The target is a bacterial protein containing an SIS (sugar isomerase) domain.

Target sequence: MNIPYAAKQYLSELKEVLDDFNLEQFEKIVNLILNAYENEKQIFTMGNGGSASTASHFACDLNKGCCTNLEKKIKMICLNDNTPTLLAFANDVSYDVVFVEQLKNFFNPGDLVIGISGSGNSENVIKAIHHTKQNNGQTIGFSGFSGGKLAQMVDVPFVAKVDDIQKVEDIHMILVHMIMQAIYSALQPRGQK

The starting design is an 86-residue helical minibinder: HRRVTLRQFMEKMYRRAKDGNSSPDSIEDFIRLAEMLRAASDPDAFFAQQDNNEPDGDTPEQARAFLDDMIAKLRALAAERRRAEQ

Computed backbone of the complex, before any changes:
Amino acid sequence: MNIPYAAKQYLSELKEVLDDFNLEQFEKIVNLILNAYENEKQIFTMGNGGSASTASHFACDLNKGCCTNLEKKIKMICLNDNTPTLLAFANDVSYDVVFVEQLKNFFNPGDLVIGISGSGNSENVIKAIHHTKQNNGQTIGFSGFSGGKLAQMVDVPFVAKVDDIQKVEDIHMILVHMIMQAIYSALQPRGQK
Amino acid sequence: HRRVTLRQFMEKMYRRAKDGNSSPDSIEDFIRLAEMLRAASDPDAFFAQQDNNEPDGDTPEQARAFLDDMIAKLRALAAERRRAEQ
Repeated sequence: MNIPYAAKQYLSELKEVLDDFNLEQFEKIVNLILNAYENEKQIFTMGNGGSASTASHFACDLNKGCCTNLEKKIKMICLNDNTPTLLAFANDVSYDVVFVEQLKNFFNPGDLVIGISGSGNSENVIKAIHHTKQNNGQTIGFSGFSGGKLAQMVDVPFVAKVDDIQKVEDIHMILVHMIMQAIYSALQPRGQK
Repeated sequence: HRRVTLRQFMEKMYRRAKDGNSSPDSIEDFIRLAEMLRAASDPDAFFAQQDNNEPDGDTPEQARAFLDDMIAKLRALAAERRRAEQ
């Protein structure tokens, strides 16, 4: 096995998936987030494993990166970030409800929920999305492979169509960074440059 | 609100998965949480200590070894259920 060759193959396959990047869905996602901001709605993120890290990073990029110097702030909350609460729900109820139970503490009609699941079949993410749909909220889902249940349920799906969870996670982080830059640009006051 | 030890937490989660017919996807999602706990500098930080009049529970190395065993059990369970879905 040749280590540099394996890395070249990884990059080549990633480039092929990126050539098919769905800019239409990207634009819909940005518009939903801008609408949530304009209407002073909360935005929730959640995921498992690498998708938990993506969800937490996303909240940092928007809450701090997009609006540090603005009077009006983005209200993004990653439901993975309160470890005691997450573990308490897992222990006392079930790991399947760790996100939806936290949503019940904060959620209001019109709020936006962004579920991140590489497979698109994570039960705890699906339960949170289902609750949001039943309670007059808006939904975005990031998934991979063929999209899973998540892509069929949400208002705006984004599917990283690749059969490799690491490349799915790469594409989701690229999407997060692209969203951050678009929101930052849209929120800058006119004439300040 | 009563805290549990790391061992009690993991054993409860395993029993729930085994007895409650959790899907392979749900088990694998929980494994990712368990891996995060394993990677922490002190896996016991969020859990109660053993009631043995000692100030400390497991060392981080002991907690990680226990988590490795529990993760292996969960992986075996998920694999068994994934085969049953075929």

The site on the target centres on a helical surface carrying T83, P84, L86, L87, A90, N91, V93 and Y95. Around it lie acidic D96 and E123 and loop residues including N48, G49, N121 and S122. All structures and effects on binding described here are computed, not measured.

## Variant 1

What do F30A and L33F in binder helix 2 do together?

Prediction: Computed binding goes down. Binder F30 originally rests against target Y95, and L33 against target L86, L87 and Y95. The variant cannot be placed reliably. Shrinking one side chain while enlarging its neighbour may spoil the hydrophobic fit, but neither replacement can be blamed alone.

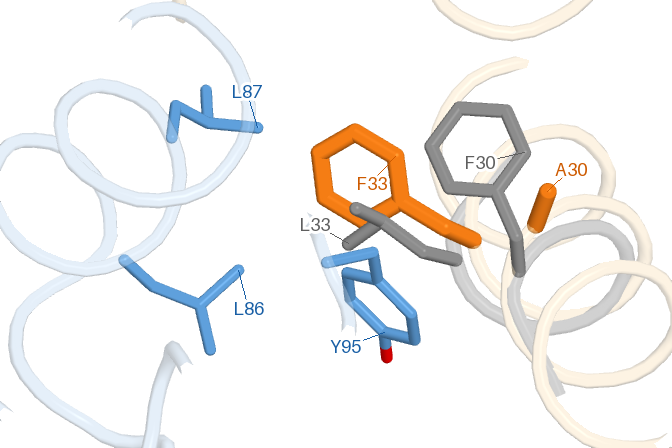
F30A and L33F are overlaid on the earlier pose, with old side chains gray, new ones orange, and target L86, L87 and Y95 blue. In every panel, a dashed line is a polar contact in that particular model; some don't hold up in repeat predictions, and the text doesn't count them.

## Variant 2

How does the charge reversal R16E in binder helix 1 fare?

Prediction: It is predicted to weaken binding. Binder R16 hydrogen-bonds to the backbone of target A90 and N91. Glutamate cannot donate such bonds to carbonyl oxygens, a likely explanation, although the variant's pose is uncertain.

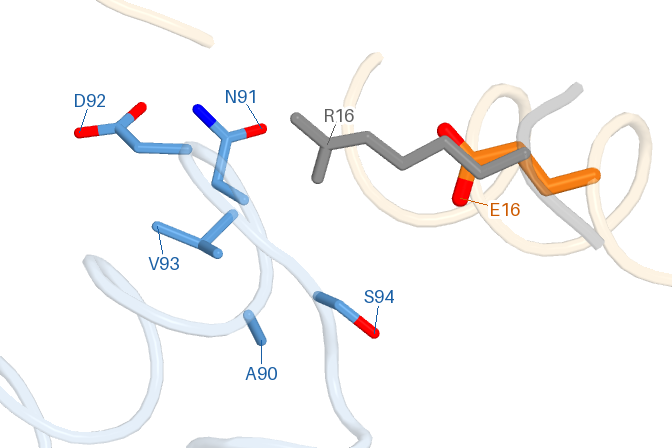
R16E is shown beside target A90 through S94.

## Variant 3

What follows from K12H and M13Y in binder helix 1?

Prediction: The pair is predicted to be harmful. Binder K12 lies against target N91, and M13 against target A90 and N91. Two rings may fit poorly where flexible chains sat, but there is no dependable model of the new contacts.

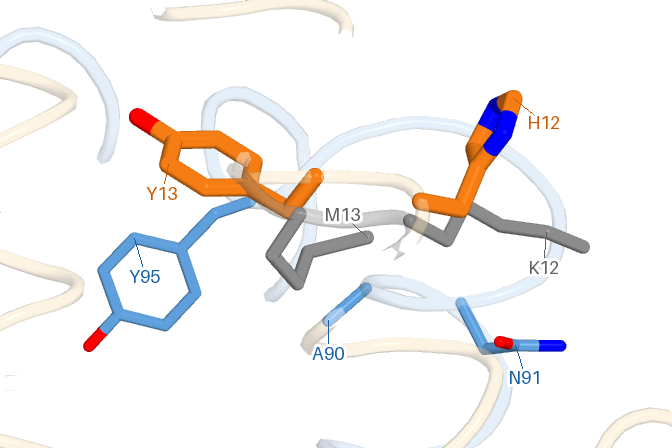
K12H and M13Y are overlaid on the earlier pose near target A90, N91 and Y95.

## Variant 4

What is the effect of D29N in binder helix 2?

Prediction: Computed binding falls. Binder D29 touches target N48 and hydrogen-bonds to target S122. Asparagine is similar in size, suggesting that the charge or second acceptor oxygen matters, though its own placement is unresolved.

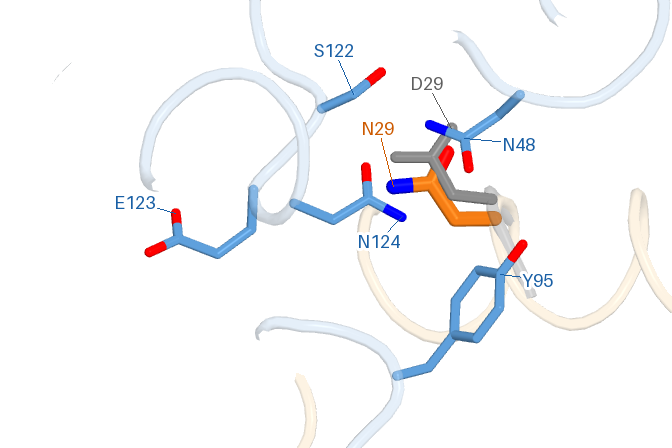
D29N is shown with target N48, S122 and their neighbours.

## Variant 5

How does M13N in binder helix 1 affect binding?

Prediction: It is predicted to strengthen binding and is carried forward. Methionine's packing against target A90 and N91 gives way to a hydrogen bond with the A90 backbone. A short amide seems well suited to this exposed stretch of main chain.

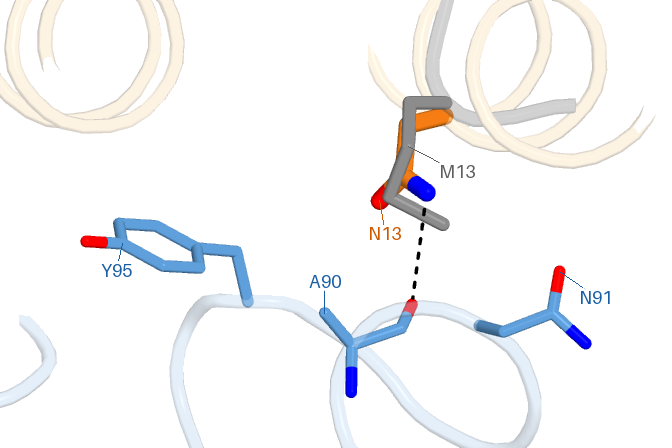
M13N is shown near target A90, N91 and Y95.

## Variant 6

With N13 in place, what does the binder replacement R16L do?

Prediction: Computed binding drops sharply. In the best design so far, R16 hydrogen-bonds to the backbone of target A90, N91 and V93. No trustworthy pose emerges with leucine, plausibly because its shorter, nonpolar side chain cannot form these bonds.

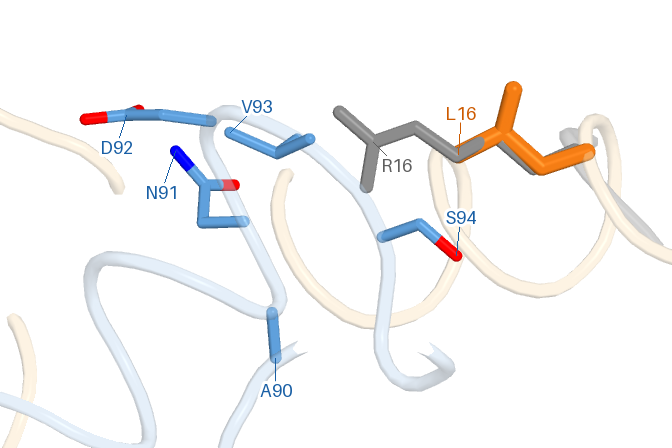
R16L is shown beside target A90 through S94.

## Variant 7

What happens with S41P, in the loop between binder helices 2 and 3?

Prediction: Computed binding goes up, and P41 is kept. Neither residue makes lasting contact with the target, so contacts do not explain the gain. Proline may stiffen the loop in a useful shape.

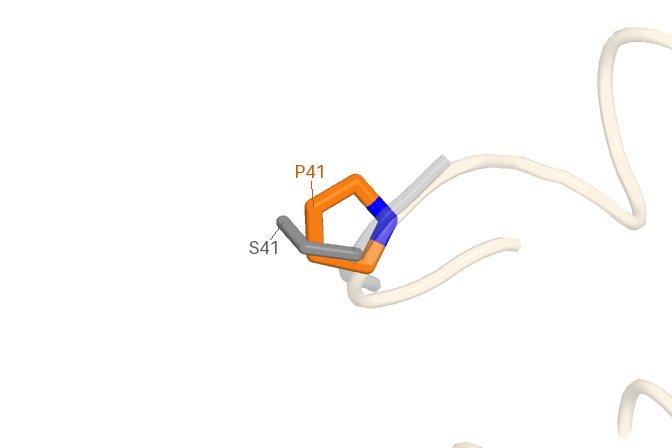
S41P is shown with no target residue close enough to draw.

## Variant 8

How do V4I in the binder's opening loop and S26N in helix 2 fare?

Prediction: Together they are predicted to weaken binding. Binder I4 touches target N91 as valine did. Binder S26 only grazes target D96 and E123, whereas N26 lies against E123 and hydrogen-bonds to its backbone. However, binder D25 loses contact with target N121, which may offset the new bond.

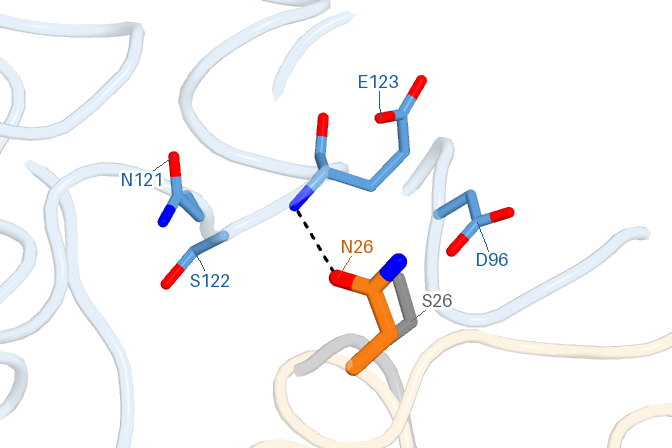
S26N is shown with target D96, N121, S122 and E123.

## Variant 9

What does F47G in binder helix 3 do?

Prediction: It is predicted to be very harmful. Binder F47 sits against target L87, and the glycine variant has no reliable bound arrangement. Removing the ring probably uncovers that leucine and may also loosen the helix.

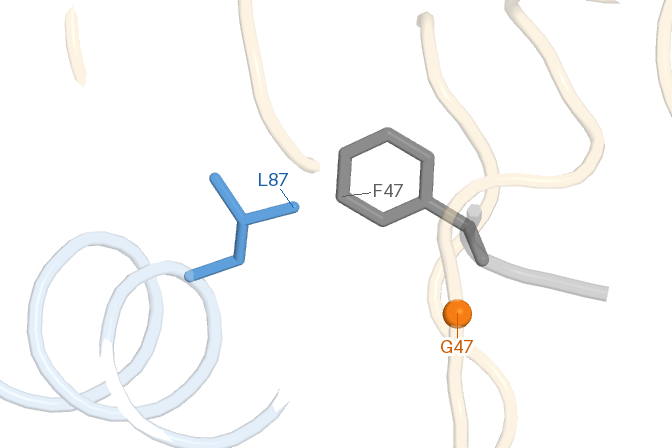
F47G is shown beside target L87.

## Variant 10

What comes of pairing A17Y in binder helix 1 with R32S in helix 2?

Prediction: The pair is predicted to be helpful, and both are retained. Binder Y17 brushes target Y95 and D96, where alanine had no stable contact, while S32 keeps little of arginine's contact with target G49.

Elsewhere, binder D25 gains contact with target S119 and a hydrogen bond to N121, and binder S26 bonds to the target E123 backbone. Binder K12 eases off target N91. The gain may come from helix 2 settling differently, but neither replacement is tested alone.

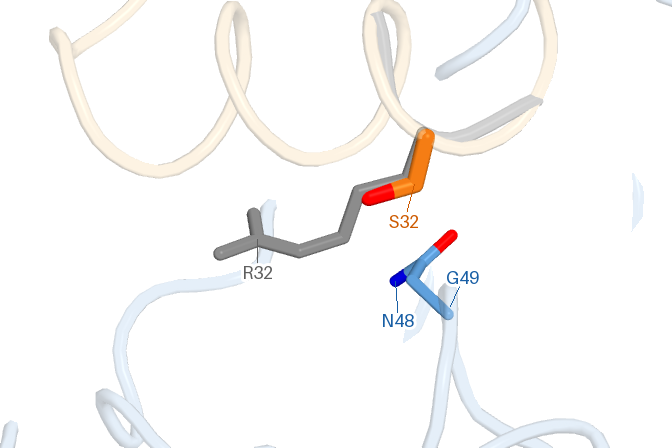
R32S is shown near target N48 and G49.

## Variant 11

How does the binder respond to F47M?

Prediction: It is predicted to be harmless but no better, so F47 stays. Methionine scarcely reaches target L87, and binder F46 loses that contact, while binder Q50 gains it. This shuffle may compensate for the missing ring.

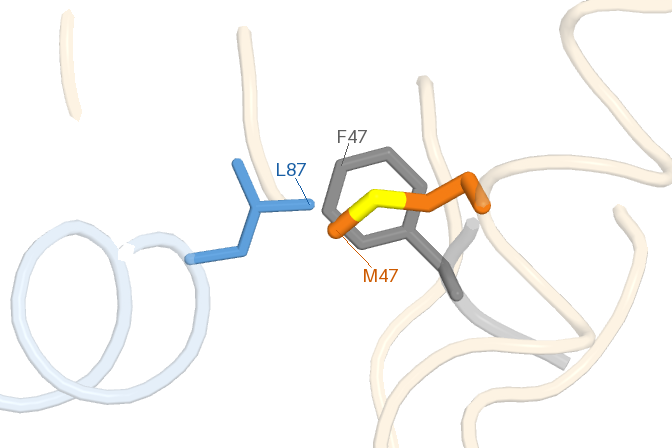
F47M is shown beside target L87.

## Variant 12

What do binder replacements F30W and F47S do together?

Prediction: Computed binding goes down steeply. The original phenylalanines meet target Y95 and L87, respectively, and the new contacts cannot be assigned with confidence. Small, polar serine may cost what glycine did at position 47, though tryptophan's bulk could contribute.

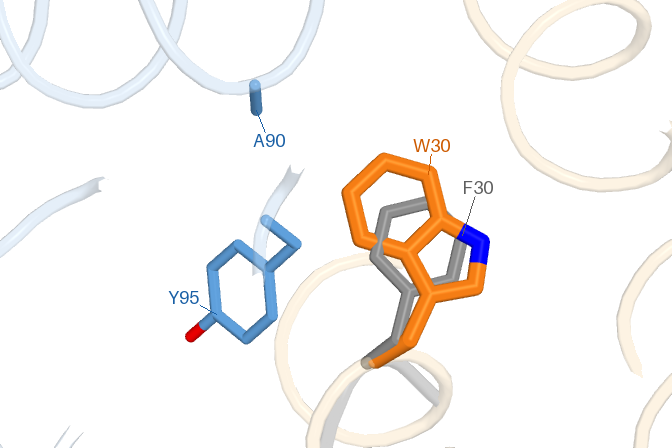
F30W is shown near target A90 and Y95.

## Variant 13

What is the effect of R16T in the binder?

Prediction: It is predicted to weaken binding. Arginine's hydrogen bonds to the backbone of target A90, N91 and V93 vanish, as does its packing against V93. Threonine appears too short to reach, and a new bond from binder K12 to the target N91 backbone seems insufficient compensation.

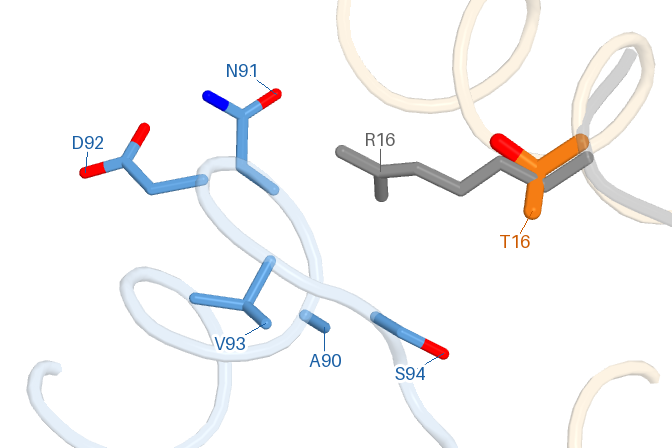
R16T is shown beside target A90 through S94.

## Variant 14

How does the binder fare with R16L and S32L combined?

Prediction: Computed binding is much lower. Binder L16 merely skims target V93, without arginine's backbone bonds, and binder F46 loses target T83 and L87. There are gains: binder L32 meets target N48 and G49 more fully than serine, binder K12 bonds to the target N91 backbone, and binder Q50 reaches target L87. Given variant 6, R16L is probably the main cost.

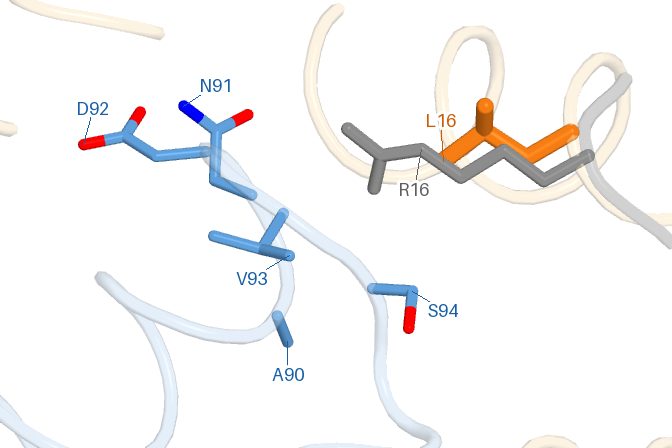
R16L is shown with target A90 through S94.

## Variant 15

What follows from K12E in binder helix 1 and F46D in helix 3?

Prediction: The pair is predicted to be harmful. Binder position 12 stays in marginal contact with target N91. Binder F46 covers target T83 and L87, but D46 retains only L87. A charge against leucine is a plausible cost, although its effect is not isolated.

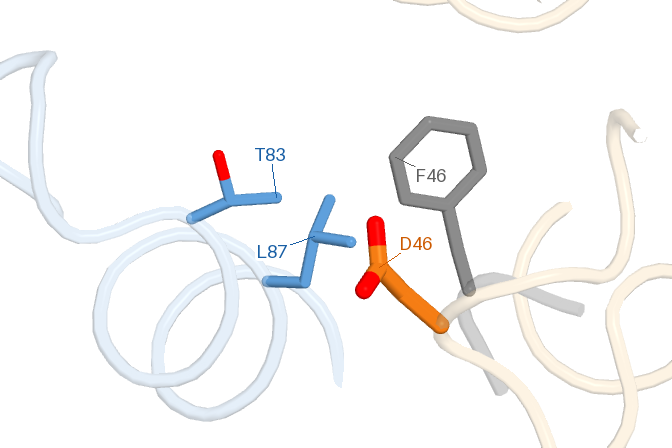
F46D is shown near target T83 and L87.

## Variant 16

What happens with S26D in binder helix 2 and D51G in the loop after helix 3?

Prediction: Computed binding rises, and both join the best design so far. Binder D26 keeps serine's bond to the target E123 backbone and adds packing, despite nearby negative charges on target D96 and E123. Binder G51 just reaches target P84, where aspartate had no persistent contact.

Binder D29 gains a hydrogen bond to target N48, and binder Q50 settles against target T83 and P84, while binder D25 loses target S119 and N121. The added contacts may outweigh these losses and any repulsion, but credit belongs to the pair.

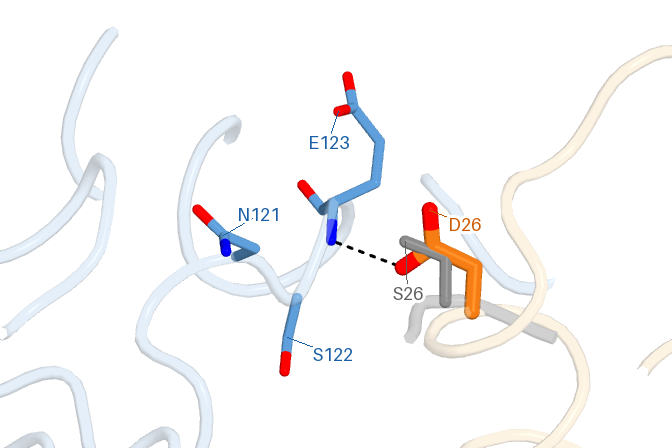
S26D is shown with target N121, S122 and E123.

## Variant 17

How do binder replacements K12L and S32N fare?

Prediction: They are predicted to weaken binding greatly. Faint contacts become firmer, binder L12 with target N91 and binder N32 with target G49, and binder L37 reaches target L87. Yet binder N13 and R16 lose their bonds to the backbone of target A90 and V93, respectively. Those bonds appear to matter more than the extra packing.

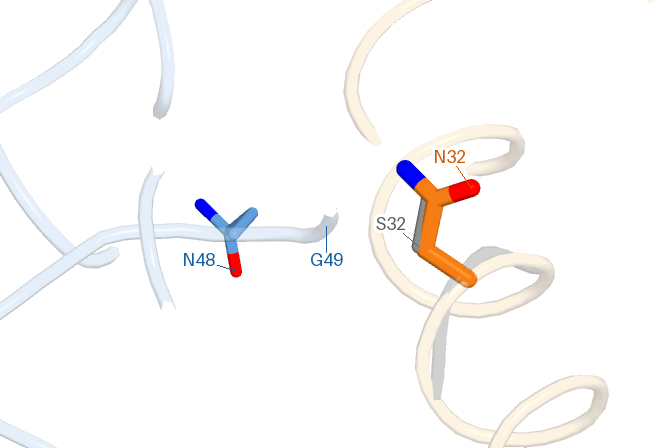
S32N is shown near target N48 and G49.

## The final design

The best design overall is variant 16, carrying M13N, A17Y, S26D, R32S, S41P and D51G. It is predicted to bind far better than the start, with a confidently modelled interface.

Final sequence: HRRVTLRQFMEKNYRRYKDGNSSPDDIEDFISLAEMLRAAPDPDAFFAQQGNNEPDGDTPEQARAFLDDMIAKLRALAAERRRAEQ

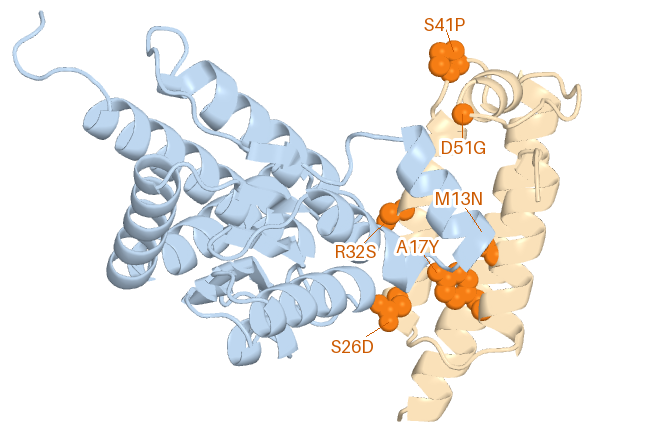
The final complex is shown with the target pale blue, the binder pale orange, and side chains that differ from the start as orange spheres.

## What this target wants

The predictions favor hydrogen-bond donors facing the target backbone at A90, N91 and V93: a long arginine at binder position 16 and a compact asparagine at 13. They prefer aspartate to asparagine at binder position 29, facing target N48 and S122, and proline to serine at binder loop position 41. Binder D26 and G51, like Y17 and S32, are supported only as pairs.

They also favor hydrophobic cover for target T83, L86, L87 and Y95, supplied by binder F9, F30, L33, F46 and F47. The evidence is clearest at 47, where methionine also serves. F9 is never varied, and the others change only in pairs.

The predictions argue against shortening or reversing the charge of binder R16, placing tiny or charged residues against target L87, and trading backbone hydrogen bonds for extra packing.